Designing a minibinder against a Vibrio type III secretion protein

The target, a type III secretion protein from Vibrio: MTIEHDAVWLTFWYTPWRNMDASWLAELTEYHDLIATSQCLDAMTPQGLRAKLALNSSHAPSPDNTLISWLQVDEHQRQRACYLASEIAQRGSANERLSPSDTEWCRHIAKALRPNVWLPAEMMSNHQDILGLWLLKQWVAEDIWQRLRLWLPYSQIGKLNQLADATLPELRIQPLWHSILWRINSSPQA

The starting binder, 64 residues long: NDIEEDEKELRELYKKIIKLDKELYSGDGKFNSSDLELFKEQQKLYNKYMKLYERYEKRKKKRR

Folding the sequences together gives this model.
């Protein structure tokens, strides 16, 4: 474990709102004028902020290296990761959002993972716009998801919460995200 | 050197924070009076960690 990995993990677990998507700030301001900047979030009562964000009290799990990689990339690469997941799961679902090289890579990964065998059919046809985010939700434990969703657009989380979860095979979902983060770190776009 | 000393202290603080995390709610997972003191200590250590990490990062940037 590097010092940088430890810091990313502690910040994510204990003060996840520090990297919160700006759309969440807009939803919180209607209750109080408490949030001026991200710097002011640390001055607020942590218990109150946790309650408003619906974060439960739970022990910090051991960090997963693939999750740490996801937390360390910038917002552009996190969006790319979700488009890659979507394109692997259903060919064409991320069209116009990925380079031709990324699209071709997704075809090779899909050949190996065969998502049409294990993915619920309703996710393939009716929810292509949030398929990548749905896969992200299925990959991580609930306590991690409660913190991770804060880093994503609020409106997308609302839509995602209307969808049923599924128990996906570990031998498929784990290699999916491992391959995606490997691709992002080994082939960053200029 | 100063960076290695910071790394050692950061690793020690990380371990202490995680140890306190495991002690919180150790009974039945419910908050009790002893948990209040553990929570205050953990917040103090976390704040110390964040300040030290900021210094560590600045020192690493200067070395480059």
């Amino acid at each position: 474990m590097t010092i940088e990995h430890d810091a990313v993990w502690l910040t994510f677990w204990y003060t996840p709102w520090r990297n919160m998507d700006a759309s969440w700030l807009a939803e919180l301001t209607e209750y109080h004028d408490l949030i001026a900047t991200s710097q002011c979030l640390d001055a607020m009562t942590p218990q109150g902020l946790r309650a408003k964000l619906a974060l439960n009290s739970s022990h910090a799990p051991s960090p997963d290296n693939t999750l740490i990689s996801w937390l360390q990339v910038d917002e552009h690469q996190r969006q790319r990761a979700c488009y890659l997941a979507s394109e692997i799961a259903q060919r064409g679902s991320a069209n116009e959002r990925l380079s031709p090289s990324d699209t071709e890579w997704c075809r090779h990964i899909a050949k190996a993972l065969r998502p049409n065998v294990w993915l619920p059919a309703e996710m393939m046809s009716n929810h292509q716009d949030i398929l990548g985010l749905w896969l992200l939700k299925q990959w991580v434990a609930e306590d991690i998801w409660q913190r991770l969703r804060l880093w994503l657009p609020y409106s997308q989380i609302g839509k995602l919460n209307q969808l049923a979860d599924a128990t996906l095979p570990e031998l498929r979902i784990q290699p999916l995200w491992h391959s995606i983060l490997w691709r992002i770190n080994s082939s960053p776009q200029a | 050197n100063d960076i290695e000393e910071d790394e050692k202290e950061l690793r020690e603080l990380y371990k202490k924070i995680i140890k306190l995390d495991k002690e919180l709610y150790s009974g039945d997972g419910k908050f009790n009076s002893s948990d209040l003191e553990l929570f205050k200590e953990q917040q103090k250590l976390y704040n110390k960690y964040m300040k030290l990490y900021e210094r560590y990062e600045k020192r690493k940037k200067k070395r480059r």

The site has two parts. A helix near the target's N-terminus offers I3, A7, L10 and Y14 for packing, flanked by the acidic E4 and D6, while a target loop from S57 to P63 offers polar side chains and backbone groups. The binder meets them with two helices and a connecting loop. All structures and outcomes here are computed rather than measured, each effect reflecting how a predicted interface is rated.

Substitutions are always in the binder, and each variant is compared with its parent, the best design so far.

1. What happens with I18L, Y25L, F39L and Y49M? Binder Y25 hydrogen-bonds to target S57 and rests on H59, while binder Y49 bonds to the backbone of target A7 and covers A7 and L10. Binder I18 and F39 only graze the target. Result: The variant ranks far worse, and the prediction cannot place it reliably. Losing two tyrosines, each supplying a ring and a hydrogen bond, is a plausible cause, though no substitution is isolated.

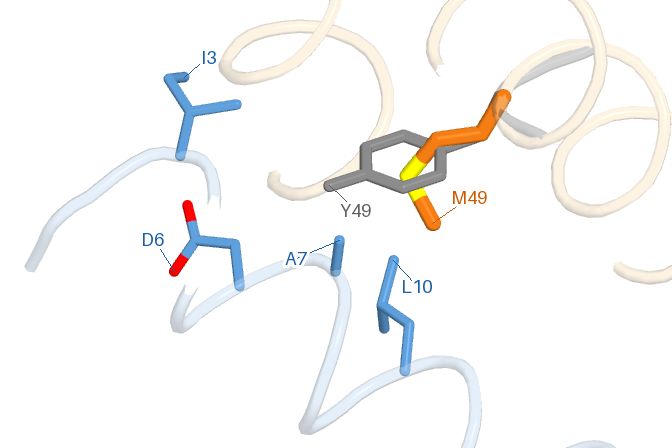
Y49M, overlaid on the parent's pose near target I3, D6, A7 and L10, with the old side chain gray, the new one orange and target residues blue. In every panel, a dashed line is a polar contact in that particular model; the text goes by what most predictions agree on, which may be fewer bonds.

2. How do I17L, L24I, Q43L and E57P fare? Binder I17 lies against target L10 and Y14, and binder L24 brushes target H59. Binder Q43 has no lasting contact, and E57 sits near the similarly charged target E4. Result: A large predicted loss follows, with no dependable binding mode. Proline may disrupt the second helix, and leucine may fit position 17 less well than isoleucine.

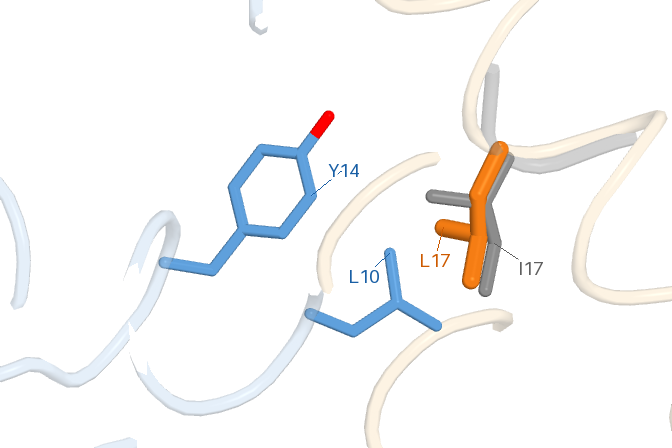
I17L beside target L10 and Y14.

3. What comes of removing two hydroxyls with Y14F and Y49F? Binder Y14 rests on target D6 and L10, and binder Y49 bonds to the backbone of target A7. Result: The calculation strongly disfavors the pair. Both rings still pack, but the bond to A7 is gone, as is one from binder Y56 to target E4. At least one hydroxyl probably helps to seat this parent.

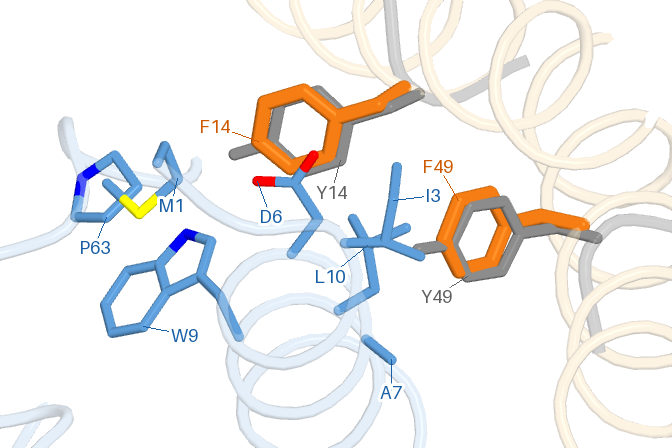
Y49F and Y14F among target M1, I3, D6, A7, W9, L10 and P63.

4. What about Y56A with E57R? Binder Y56 covers target I3 and hydrogen-bonds to target E4, the acid that binder E57 also lies near. Result: This variant comes out far behind in the prediction. Neither new residue holds a contact, and binder K60 loses its salt bridge to target E4. Relieving the charge repulsion apparently cannot make up for the missing ring and bonds.

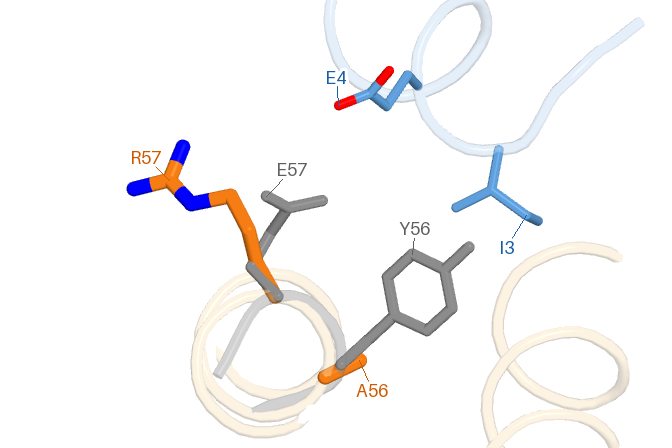
Y56A and E57R next to target I3 and E4.

5. Where do Y14K and M50S leave the design? Binder Y14 lies on target D6 and L10, whereas binder M50 only skims target T11 and R18. Result: It is far inferior by the score, and its placement is uncertain. Lysine could in principle pair with target D6, but it may be a poor replacement for a broad ring over target L10.

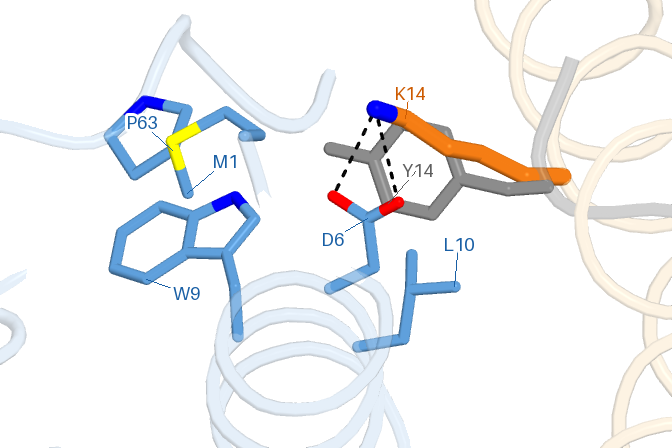
Y14K with target M1, D6, W9, L10 and P63.

6. What follows from Y14H, I17M, Y49W and E57D? Binder Y14, I17 and Y49 all meet target L10, and binder E57 neighbors target E4. Result: The variant ranks far below the parent and has no trustworthy pose. Reshaping three side chains around one leucine may spoil their joint fit, while aspartate keeps the negative charge at position 57.

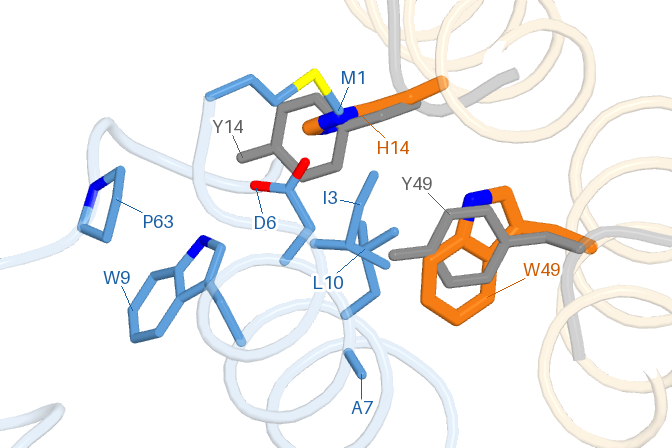
Y49W and Y14H with target M1, I3, D6, A7, W9, L10 and P63.

7. How does the prediction treat E7D, I17L, Y25F and F39M? Binder E7 touches target I3, and binder I17 touches target L10 and Y14. Binder Y25 bonds to target S57, and binder F39 just reaches target R50. Result: The predicted loss is large, and no clear arrangement emerges. Each substitution is chemically mild, and there are no reliable contacts to show which matters.

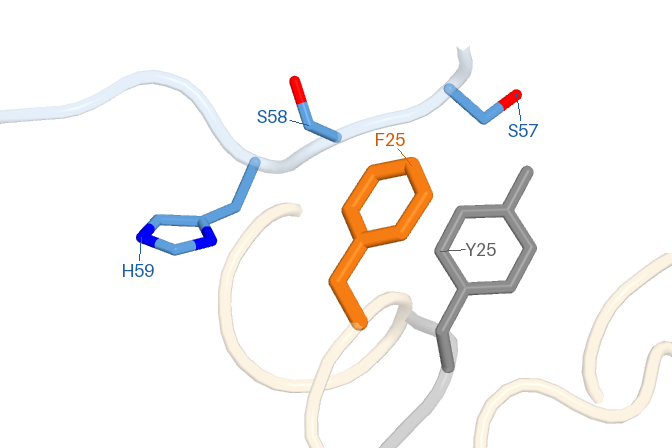
Y25F near target S57, S58 and H59.

8. What is the effect of R11H, Y14H, I17T and E57Q? Binder R11 bonds to the backbone of target M1 and leans on target I3. Binder Y14 and I17 share target L10, and binder E57 lies near target E4. Result: The set is heavily disfavored, leaving the binder's position unresolved. Three smaller side chains along the first helix may thin its packing face too much.

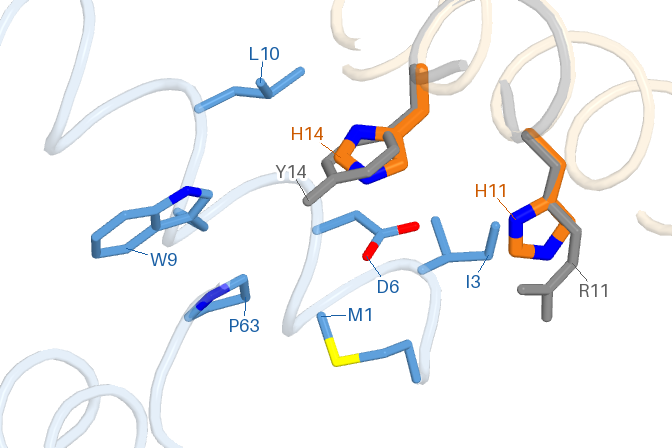
Y14H and R11H, overlaid on the parent's pose, with target M1, I3, D6, W9, L10 and P63.

9. How do L10M, M50Y, Y53N and K60L compare with the parent? Binder L10 and Y53 both press on target I3, with Y53 also covering target A7. Binder M50 is marginal, and K60 forms a salt bridge with target E4. Result: They come out far behind, without a credible docked structure. Removing both the ring at 53 and the charge at 60 could loosen this end of the interface.

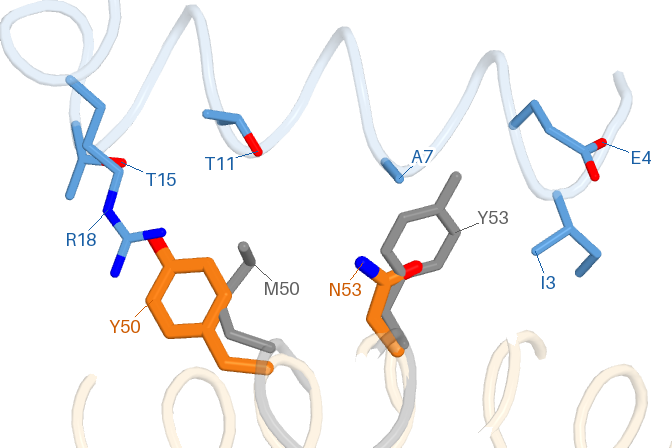
M50Y and Y53N, overlaid on the parent's pose, with target I3, E4, A7, T11, T15 and R18.

10. What do D21G, K22R, Y46D and Y53F bring? Binder D21 hydrogen-bonds to target Y14, H59 and A60, and binder K22 grazes H59. Binder Y46 spans target L10, Y14 and T15, and binder Y53 covers target I3 and A7. Result: The variant ranks worse. Binder R22 now rests on target H59, binder D46 pairs with target R18, and binder F53 keeps the old packing. However, glycine hardly reaches the target, and binder Y25 and Q42 lose hydrogen bonds. The new contacts seem not to repay what D21 and Y46 supply.

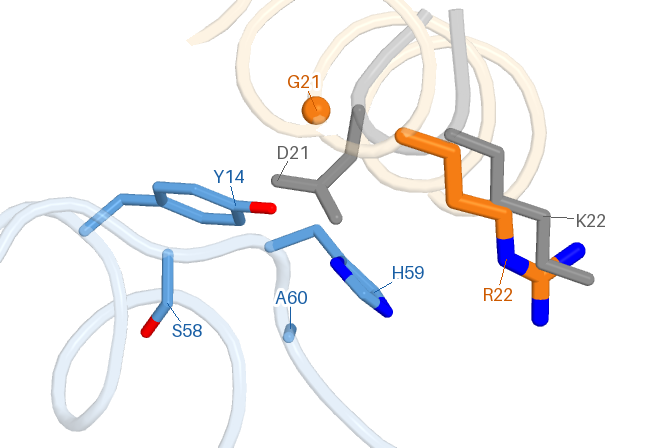
D21G and K22R beside target Y14, S58, H59 and A60.

11. What happens with I18R and L36Q? Binder I18 only brushes target L10 and Y14, and binder L36 has no regular partner. Result: The variant ranks better and becomes the parent. Binder R18 hydrogen-bonds to the backbone of target A60 and P61, while binder Q36 stays out of contact. Nearby, binder D21 trades its backbone bond to target H59 for a side-chain one, and binder Y25 loses its bond to target S57 but touches S58. Arginine is the likelier contributor, since its length and hydrogen-bond donors suit a loop's exposed carbonyls, but it is not tested alone.

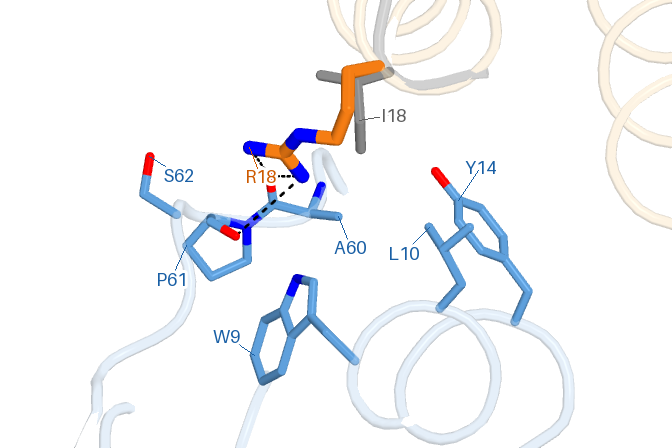
I18R with target W9, L10, Y14, A60, P61 and S62.

12. How does this parent respond to L24M and K48E? Neither binder residue has a consistent contact with the target. Result: There is a large predicted loss. Binder M24 reaches target H59 and several neighbors gain loop contacts, but binder D21 loses its bond to the backbone of target A60, and binder I17 and Y25 leave target Y14 and S57 respectively. The interface may shift unfavorably, though the contacts do not settle why.

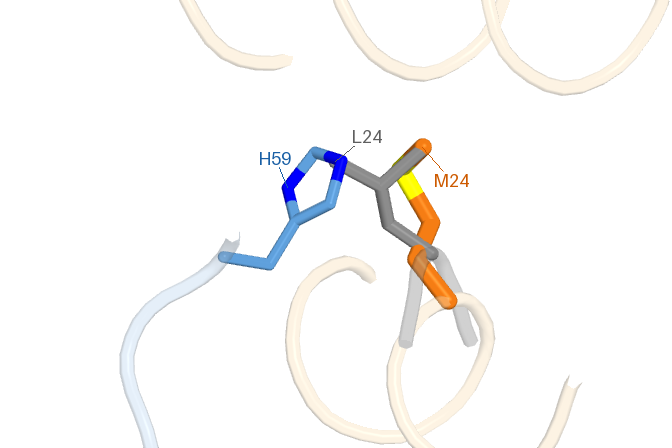
L24M beside target H59, with the parent binder overlaid on the variant's pose.

13. What about Y49L with E57K? Binder Y49 lies over target A7 and L10 and bonds to the A7 backbone, while binder E57 sits close to target E4. Result: The pair is far inferior by the score, with no convincing pose. Lysine should suit the nearby acid, so suspicion falls on the lost tyrosine. Yet every variant that alters either position ranks far worse, and their effects cannot be separated.

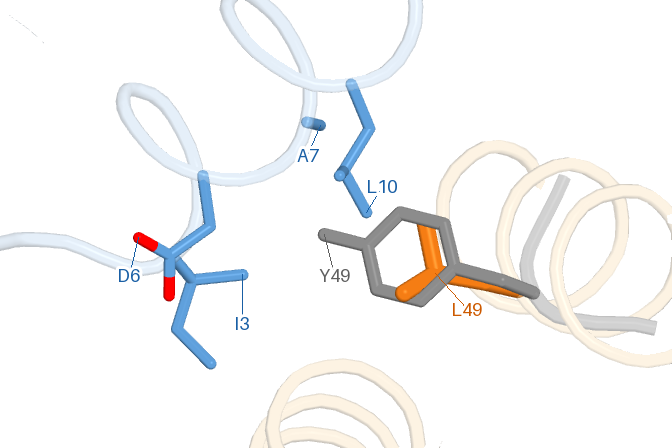
Y49L near target I3, D6, A7 and L10.

14. Where do R11I and K22E lead? In this parent, binder R11 simply leans on target I3, and binder K22 skims target H59. Result: The ranking is essentially unchanged, and the parent is kept. Binder I11 still meets target I3, while binder E22 makes no stable contact. This suggests that nonpolar packing is enough at position 11.

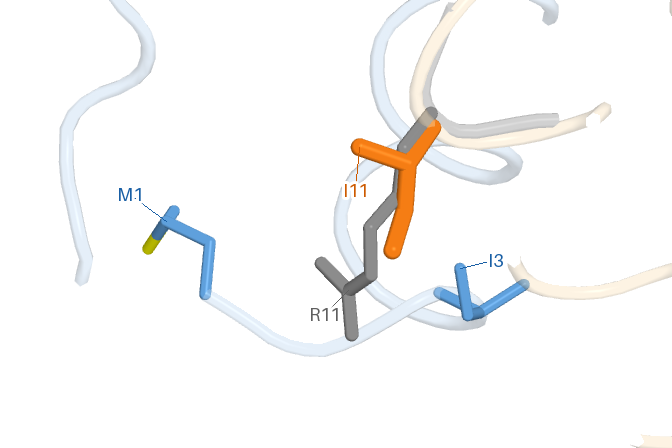
R11I next to target M1 and I3.

15. How do L24Q, D28E, Q42A and Y56W fare? Binder L24 and D28 lack lasting contacts, and binder Q42 hydrogen-bonds to target Y14. Binder Y56 covers target I3 and bonds to target E4. Result: The variant comes out ahead in the prediction, and all four substitutions are kept. Binder W56 lies across target I3 and E4, binder Q24 meets target H59, and binder A42 touches target Y14 without the old bond. Binder Y25 moves from target S57 and S58 to A60 and P61 and bonds to target D143, while binder I17 leaves target Y14. The broader ring and the rearranged loop contacts may both help, but neither can be singled out.

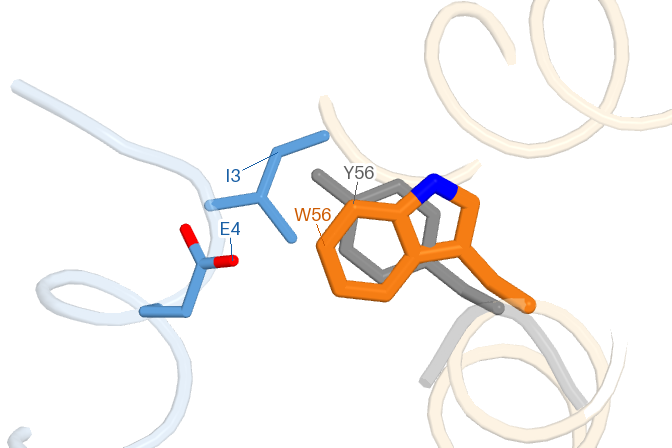
Y56W beside target I3 and E4.

The best design overall is variant 15, which ranks better than the start and carries I18R, L24Q, D28E, L36Q, Q42A and Y56W: NDIEEDEKELRELYKKIRKLDKEQYSGEGKFNSSDQELFKEAQKLYNKYMKLYERWEKRKKKRR

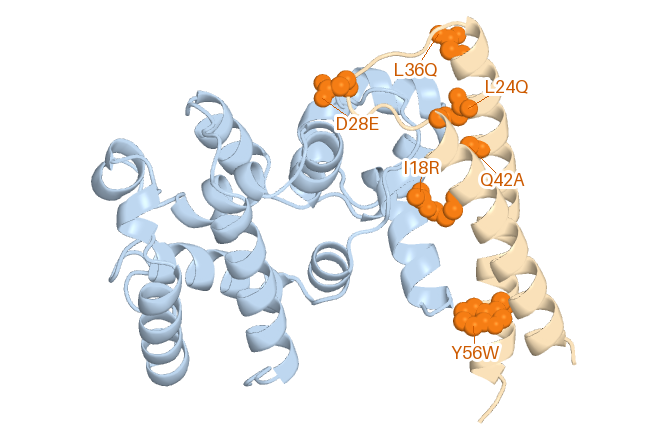
The final complex, with the target pale blue, the binder pale orange and side chains that differ from the start as orange spheres.

Along the target helix, the predictions favor a largely aromatic and nonpolar binder face. Binder Y14, I17, Y46 and Y49 surround target L10, and binder L10, Y53 and W56 gather around target I3. Position 56 appears to suit a large ring, whereas position 11 accepts arginine or isoleucine. At the edges, binder K60 and E54 supply opposite charges for target E4 and R18 respectively.

At the target loop, the predictions favor hydrogen-bonding side chains: arginine at binder position 18 and aspartate at 21, both reaching the target backbone, with binder Q24, Y25, F31 and F39 packed alongside. They disfavor variants that put small residues at 21, 46 or 56, place proline in the second helix, or replace binder Y14, I17 or Y49, even with similar residues. Removing the negative charge at binder position 57 never offsets the accompanying changes. Because every variant combines substitutions, these preferences are inferences about predicted binding.